# Nanobody substitutions against a Methanoregula MarR-family transcriptional regulator

Target sequence: MTQDMRDRTADALLALIPLYYKNVIRHRPPIAGIQLAQVHTLGILTKAGSLTMSEIGSRLYISRPYMTRLADQMIADGLVERRPDPDDRRVIKLAITEKGKKYLRQSITWFKNDLKKNLSGLSDSDIGKLCTALEDTYRILSSLQAG

Starting nanobody, numbered sequentially like the target: QVQLVESGGGLVQAGGSLRLSCAVSGRTGFIGNVGWFRQAPGKEREFVATIDWRDGSTLYADSVKGRFTISRDTAKNMVFLQMNSLKIEDTALYYCAVWNDAFDYFSDYPDDYDYWGQGTQVTVSS

Modelled complex:
């Protein structure tokens, strides 16, 4: 019984990936110029305070040239600022600005509204079932350690 | 529907210590941040500290760093604020708040928090 349930769980996880992208996400938001890499960069900076471009790029799994271009764009837009590391002046870190925090909040709100729109075809009963299932899935998978 | 009940407020002399507690109940599946805010009379609500419910990482306002410690007990659904070296300026109504967001980010902005307790008064006397 336990092994059969493990097989069914694995099948369900694999099946959900394309279903999620097809039916829930549907499209990336090109409207208002929201870039997912910018949102993720701003988000990790809220927790870390400041990070080097190398550290950010490593966490986001993006190339150094792309990270440099992204950082230059975000600095130009006032979303992040450069700060010298007080312990090593050769090290420059990026920190989120107040404008960056506002942009992050607005981006998250936009994504949530888009997702709600995409789910609007579900009945109240199905939304209730989906919400409970997702919350349980999140709780259970969060107990795993990445090692 | 998340419900928050604060406790542990009271009167304390400057330099003293106080520990606030926040009981978190109800449906808590996607809680991202649980934080403390405070409001002194005639002032706007001010960020104090927040903790990531999932991994326990923390963020503090500059005015409380080194003096206050936020912690959580997920088994008991509790969040705590240990306040040491209290100053008269710390006098305020202290609120526990929850940001019910699946993104792994911090917020020090009160409008991002979805659920609020009724507050517990902390009064620091000279």

All structures and binding outcomes here are computed predictions, not laboratory measurements.

## Asp52 to Tyr, Asp108 to Glu

In the starting nanobody, our initial reference, Asp52 in CDR2 forms a salt bridge with target Lys47, and Asp108 in CDR3 forms one with target Lys101. This candidate is predicted to bind more weakly, so the reference stays. Glu108 keeps its bridge and binder Asp112 gains one to target Arg105, but Tyr52 only grazes target Lys47 and Tyr138. The missing charge at 52 is the likelier cause.

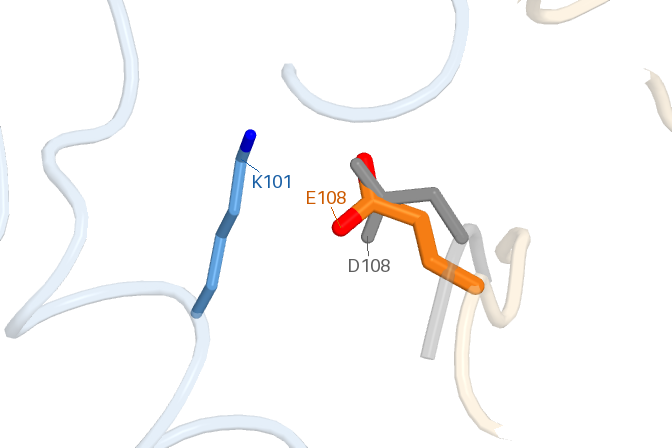
Asp108 to Glu beside target Lys101, with the old side chain gray, the new one orange and target residues blue. The close-ups each come from a single predicted structure, whose polar contacts are dashed; the text follows the consensus of the predictions, so the two can differ.

## Phe30 to Met, Arg54 to Val

Phe30 in CDR1 rests against target Leu134, Glu135 and Tyr138, while Arg54 in CDR2 packs and hydrogen-bonds with that tyrosine. Predicted binding is about the same, and neither substitution is kept. Met30 still meets Glu135 and Tyr138, Val54 hardly reaches the target, and binder Phe103 picks up target Val39. The arginine's hydrogen bond seems dispensable.

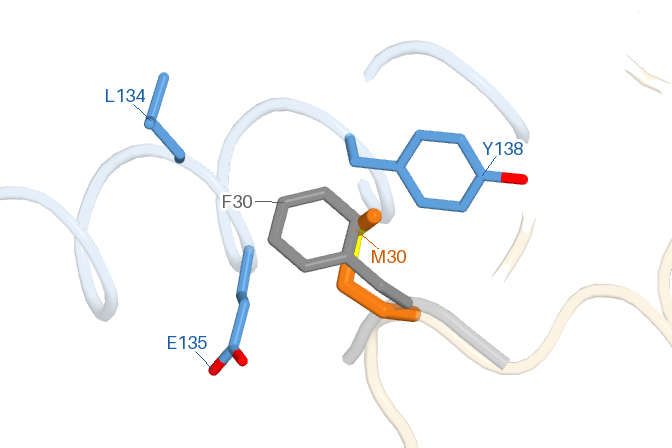
Phe30 to Met near target Leu134, Glu135 and Tyr138.

## Trp99 to Arg, Phe106 to His, Tyr109 to Asp

Within CDR3, Trp99 has no lasting target contact, Phe106 lies against target Thr46 and Lys47, and Tyr109 leans on target Arg105. The candidate is predicted to bind more tightly and becomes the reference.

Asp109 adds a salt bridge to its packing on Arg105. His106 retains a backbone hydrogen bond to Thr46, Arg99 finds no steady partner, and binder Phe103 gains target Leu36 and Val39. The new charge pair is a plausible explanation, though no substitution is isolated.

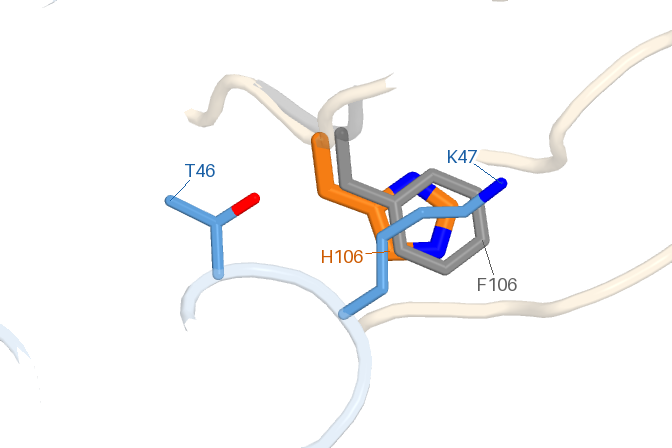
Phe106 to His beside target Thr46 and Lys47.

## Arg54 to Leu, Ser57 to Tyr, Asp101 to Trp

Arg54 contacts target Tyr138, Ser57 in CDR2 hydrogen-bonds to target Lys47, and Asp101 in CDR3 has no consistent partner. With these three replaced, the nanobody is predicted to bind much more weakly, and the reference holds. Leu54 meets target Ser142, Trp101 reaches Tyr138, and Tyr57 touches Lys47 without the hydrogen bond. Bulk at 57 may suit the lysine's surroundings poorly, but the cause is unresolved.

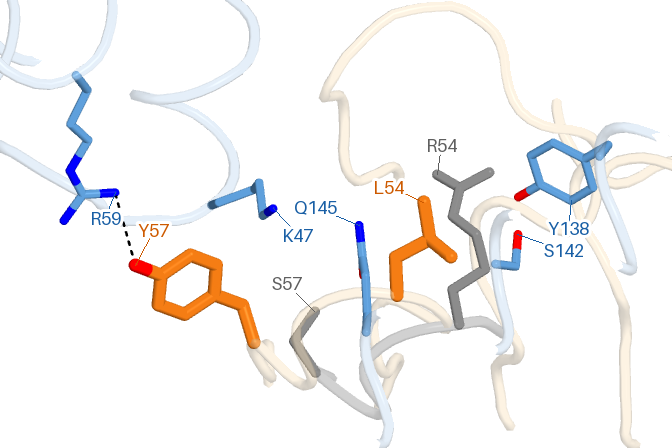
Arg54 to Leu and Ser57 to Tyr, with target Lys47, Tyr138 and Ser142.

## Phe30 to Arg, Asp112 to Ser

Phe30 covers target Leu134, Glu135 and Tyr138, and Asp112 in CDR3 sits against target Arg105. The pair leaves predicted binding essentially unchanged and is not adopted. Arg30 keeps Glu135 and Tyr138, Ser112 just brushes Arg105, and binder Phe103 loses target Leu36. Apparently a long, flexible side chain can stand in for the ring at 30.

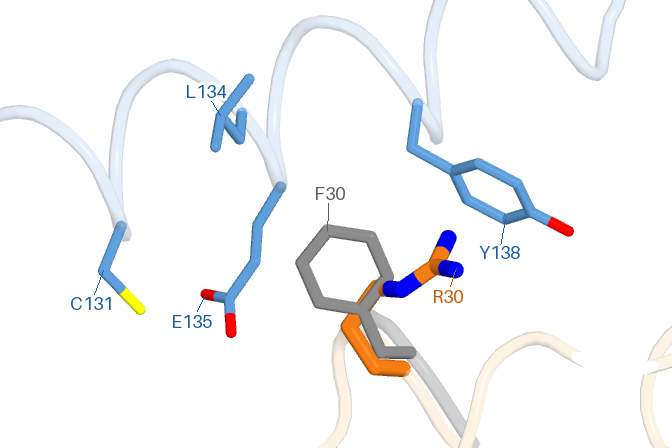
Phe30 to Arg near target Leu134, Glu135 and Tyr138.

## Ser57 to Trp, His106 to Gln

Both original residues touch target Lys47, Ser57 through a hydrogen bond and His106 through packing. This candidate is predicted to bind more weakly and is dropped. Gln106 preserves the histidine's contacts, whereas Trp57 gives up the hydrogen bond and binder Asp52 stops packing against Lys47. The large indole may disturb the polar group around that lysine.

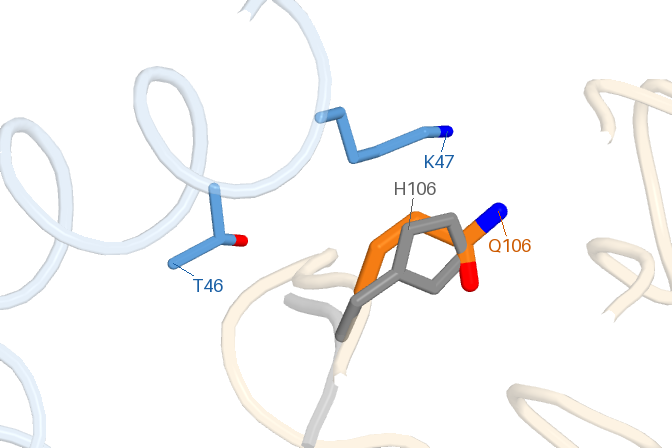
His106 to Gln beside target Thr46 and Lys47.

## Asp52 to Thr, Asp112 to Lys

Asp52 pairs with target Lys47, and Asp112 lies against target Arg105. The result is predicted to bind far more weakly, so both aspartates stay. No reliable pose emerges, leaving the new contacts unknown. Chemically, threonine cannot replace the salt bridge, and lysine would put positive charge beside an arginine.

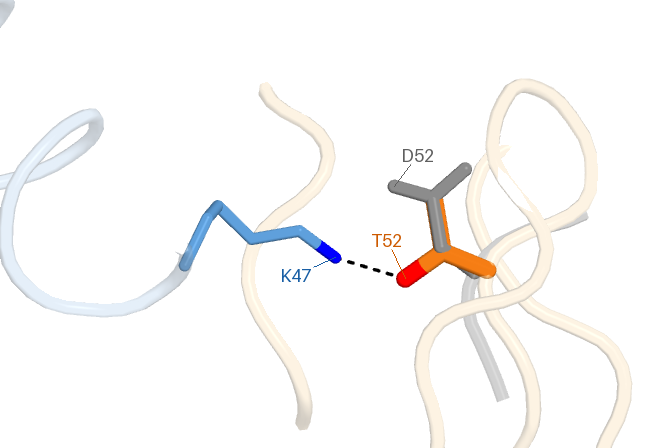
Asp52 to Thr, with target Lys47.

## Ser57 to Glu, Ala102 to Asp, Phe103 to Leu

Ser57 hydrogen-bonds to target Lys47, and Ala102 has no steady contact. Phe103 in CDR3 spans a largely hydrophobic helical patch of target Leu36, Val39, His40, Ile108 and Phe111. The candidate is predicted to bind much more weakly and is set aside.

Leu103 retains only Ile108, Glu57 touches Lys47 without bridging it, and binder Asp104 stops packing there. Asp102 does form a salt bridge with target Lys112, but that probably cannot repay the lost coverage.

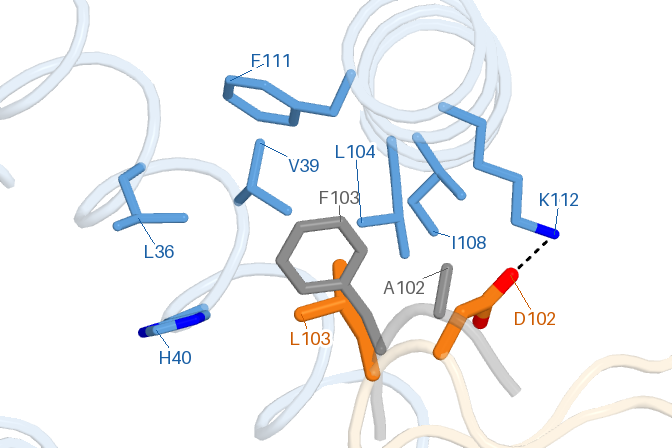
Phe103 to Leu and Ala102 to Asp, with target Leu36, Val39, Ile108 and Lys112.

## Arg27 to Ile, Asp104 to Tyr, Tyr105 to Gln

Arg27 in CDR1 bridges to target Glu135. In CDR3, Asp104 bridges to target Lys47, and Tyr105 lies over target Gly43, Leu104 and Ile108. This combination is predicted to bind far more weakly and goes no further. Its placement is uncertain, but giving up charge pairs and an aromatic contact together could explain the drop.

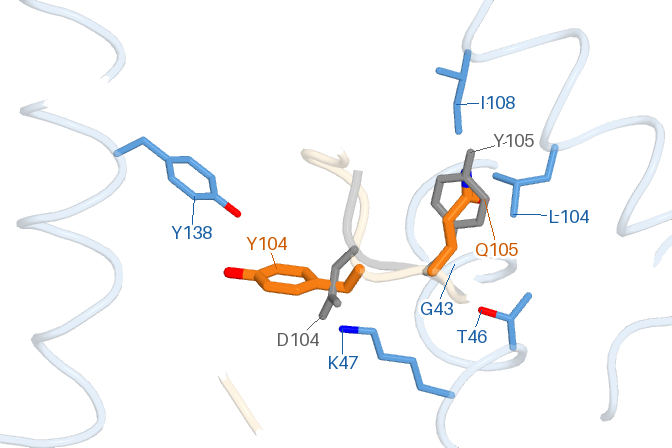
Tyr105 to Gln and Asp104 to Tyr, with target Gly43, Lys47, Leu104 and Ile108.

## Asp55 to Asn, Phe103 to Ile, Tyr105 to Pro

Asp55 in CDR2 pairs with target Lys47, while Phe103 and Tyr105 cover the hydrophobic surface around target Ile108. Replacing them gives a candidate predicted to bind much more weakly, and the reference is unchanged. The complex cannot be modelled with confidence. Both rings and a charge are gone, and proline may also distort the loop.

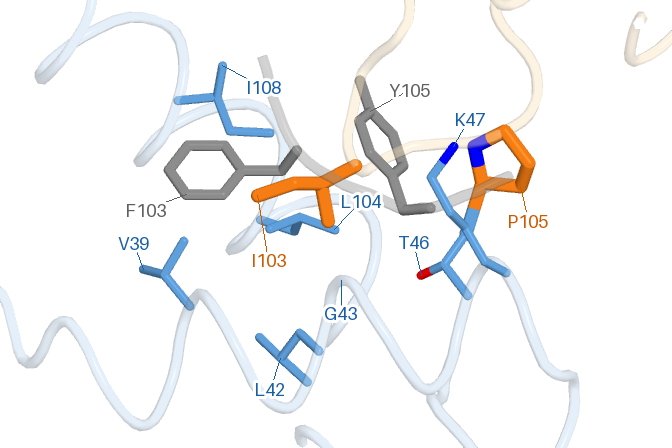
Phe103 to Ile and Tyr105 to Pro, with target Val39, Gly43, Leu104 and Ile108.

## Asp55 to Ser, Asp104 to Phe

Each aspartate forms a salt bridge with target Lys47. Without them, the nanobody is predicted to bind far more weakly, so both are retained. There is no dependable pose to inspect, but since the substitutions share a partner, the result suggests that this lysine needs negative charge around it.

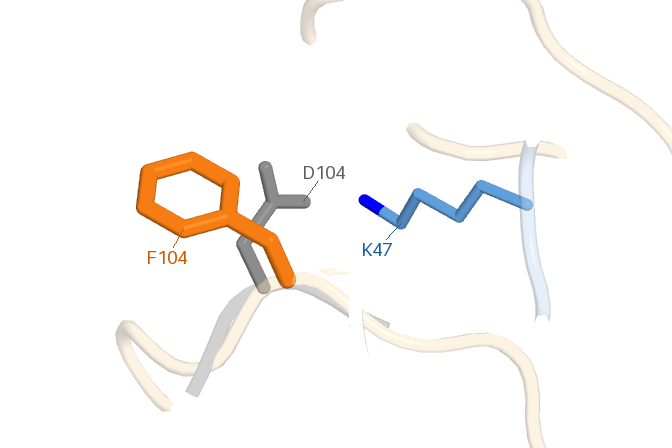
Asp104 to Phe, with target Lys47.

## Gly29 to Asp, Phe30 to Thr, Phe103 to Val

Gly29 in CDR1 skims target Glu135 and Tyr138, Phe30 packs against both, and Phe103 occupies the hydrophobic patch. This candidate is predicted to bind much more weakly and is discarded. No trustworthy binding mode appears. Threonine and valine may be too short to replace the rings, and Asp29 could repel Glu135.

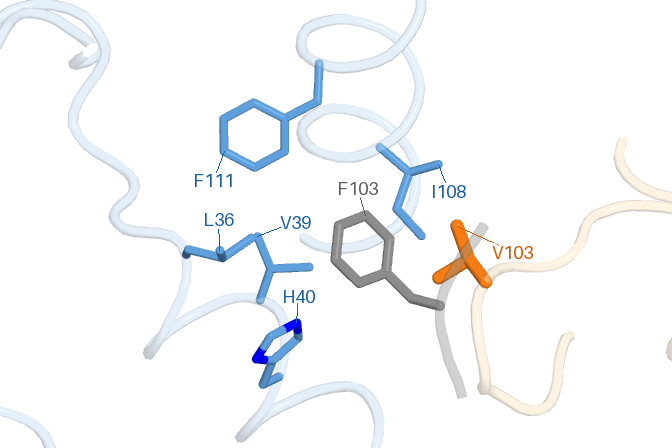
Phe103 to Val, with target Leu36, Val39, His40, Ile108 and Phe111.

## Gly29 to Asn, Ser57 to Thr, Phe103 to Ser

Gly29 lies at the edge of target Glu135 and Tyr138, Ser57 hydrogen-bonds to target Lys47, and Phe103 reaches from target Leu36 to Phe111. The trio is predicted to bind far more weakly and is not kept. The pose is unreliable, but small, polar serine seems a poor match for the hydrophobic patch.

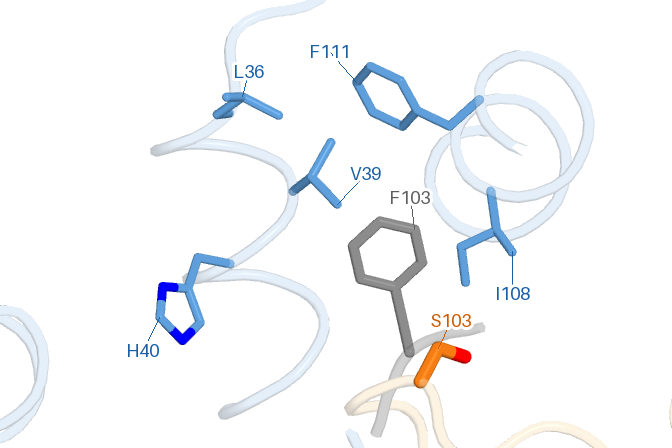
Phe103 to Ser, with target Leu36, Val39, His40, Ile108 and Phe111.

## Arg54 to Leu, Asp104 to Tyr, Tyr105 to Met

Arg54 engages target Tyr138, Asp104 pairs with target Lys47, and Tyr105 covers target Gly43, Leu104 and Ile108. The candidate is predicted to bind more weakly, leaving the reference in place.

On the target, Leu54 meets Ser142, Tyr104 packs against Ile44 and Lys47, and Met105 keeps only Leu104. Binder Ala102 gains Tyr138, while Phe103 loses Leu36. The added packing may partly offset the missing salt bridge and ring.

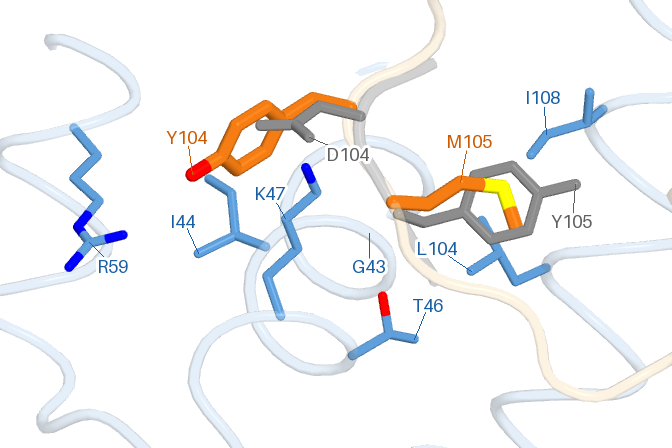
Tyr105 to Met and Asp104 to Tyr, with target Ile44, Lys47, Leu104 and Ile108.

## Phe30 to Tyr, Asp104 to Leu

Phe30 touches target Leu134, Glu135 and Tyr138, and Asp104 bridges to target Lys47. Together the substitutions give a nanobody predicted to bind much more weakly, so neither survives. Tyr30 keeps only Tyr138, Leu104 of the binder scarcely reaches Lys47, and binder Ser57 loses its hydrogen bond. Given the earlier tolerance at 30, the lost aspartate is the stronger suspect.

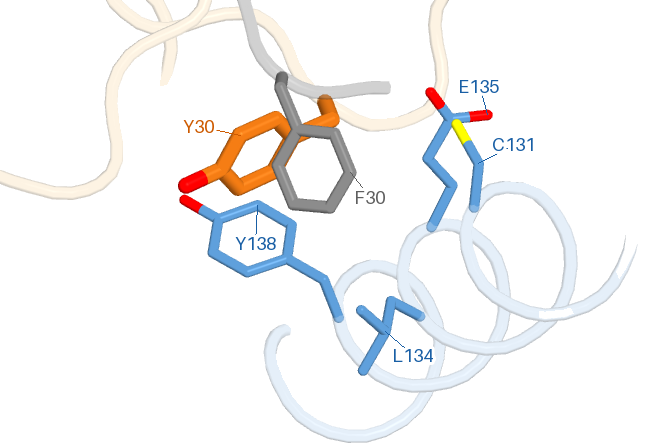
Phe30 to Tyr near target Leu134, Glu135 and Tyr138.

## Asn100 to Asp, Asp101 to Tyr

Neither of these CDR3 residues makes steady contact with the target. The candidate is predicted to bind far more tightly and becomes the new reference.

Asp100 forms a salt bridge with target Lys112, and Tyr101 packs against target Tyr138. Both seem to add complementary contacts without sacrificing an anchor. Their shares are unknown, and the earlier Trp101 and Asp102 reached the same partners in candidates with much weaker predicted binding, so context probably matters.

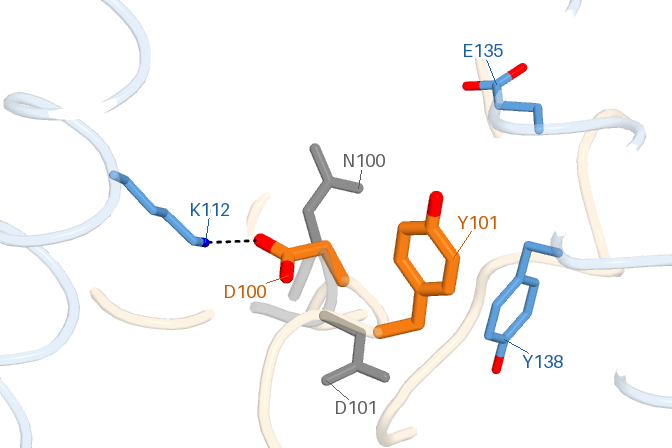
Asp101 to Tyr and Asn100 to Asp, with target Lys112, Glu135 and Tyr138.

## His106 to Phe, Asp109 to Tyr

His106 contacts target Thr46 and Lys47, and Asp109 bridges to target Arg105. Restoring the starting residues here yields a candidate predicted to bind much more weakly, and the reference stands.

Phe106 matches the histidine's contacts, but Tyr109 cannot form the salt bridge, and binder Asp100 loses its bridge to target Lys112. Binder Phe30 and Phe103 gain target Leu134 and Phe111, respectively. The lost charge pairs probably outweigh that extra packing.

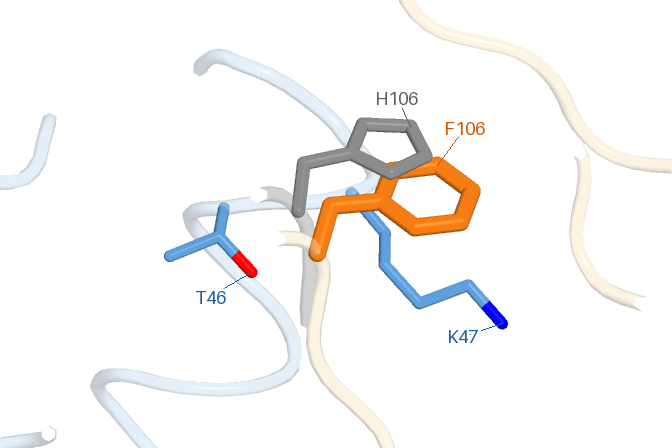
His106 to Phe beside target Thr46 and Lys47.

## What this target wants from a binder

The best design carries Trp99 to Arg, Asn100 to Asp, Asp101 to Tyr, Phe106 to His and Tyr109 to Asp. It has a confidently modelled interface and is predicted to bind far more tightly than the start.

Final sequence: QVQLVESGGGLVQAGGSLRLSCAVSGRTGFIGNVGWFRQAPGKEREFVATIDWRDGSTLYADSVKGRFTISRDTAKNMVFLQMNSLKIEDTALYYCAVRDYAFDYHSDDPDDYDYWGQGTQVTVSS

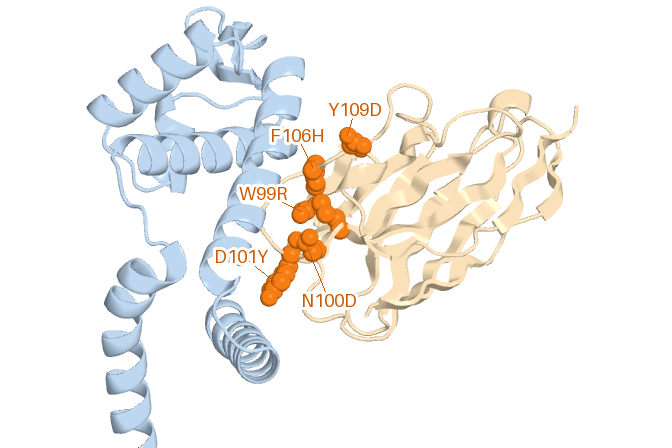
The final complex, with the target pale blue, the binder pale orange and side chains that differ from the start as orange spheres.

The predictions favor acidic side chains facing the target's basic residues. Binder Asp52, Asp55 and Asp104 surround target Lys47, Asp100 meets Lys112, and Asp109 and Asp112 meet Arg105, although the bridge from 112 looks less essential. Binder Arg27 supplies the opposite charge for target Glu135.

They also favor aromatic rings in CDR3: Phe103 on target Leu36, Val39, His40 and Ile108, Tyr105 over target Gly43, Leu104 and Ile108, and Tyr101 against target Tyr138. Position 106 holds target Thr46 through its backbone, with histidine in the best design. Binder positions 30 and 54 tolerate some change.

These preferences are inferred from combined substitutions. On that evidence, avoid removing the acids around target Lys47, shrinking the binder's rings at 103 and 105, putting bulk at 57, or placing positive charge beside target Arg105.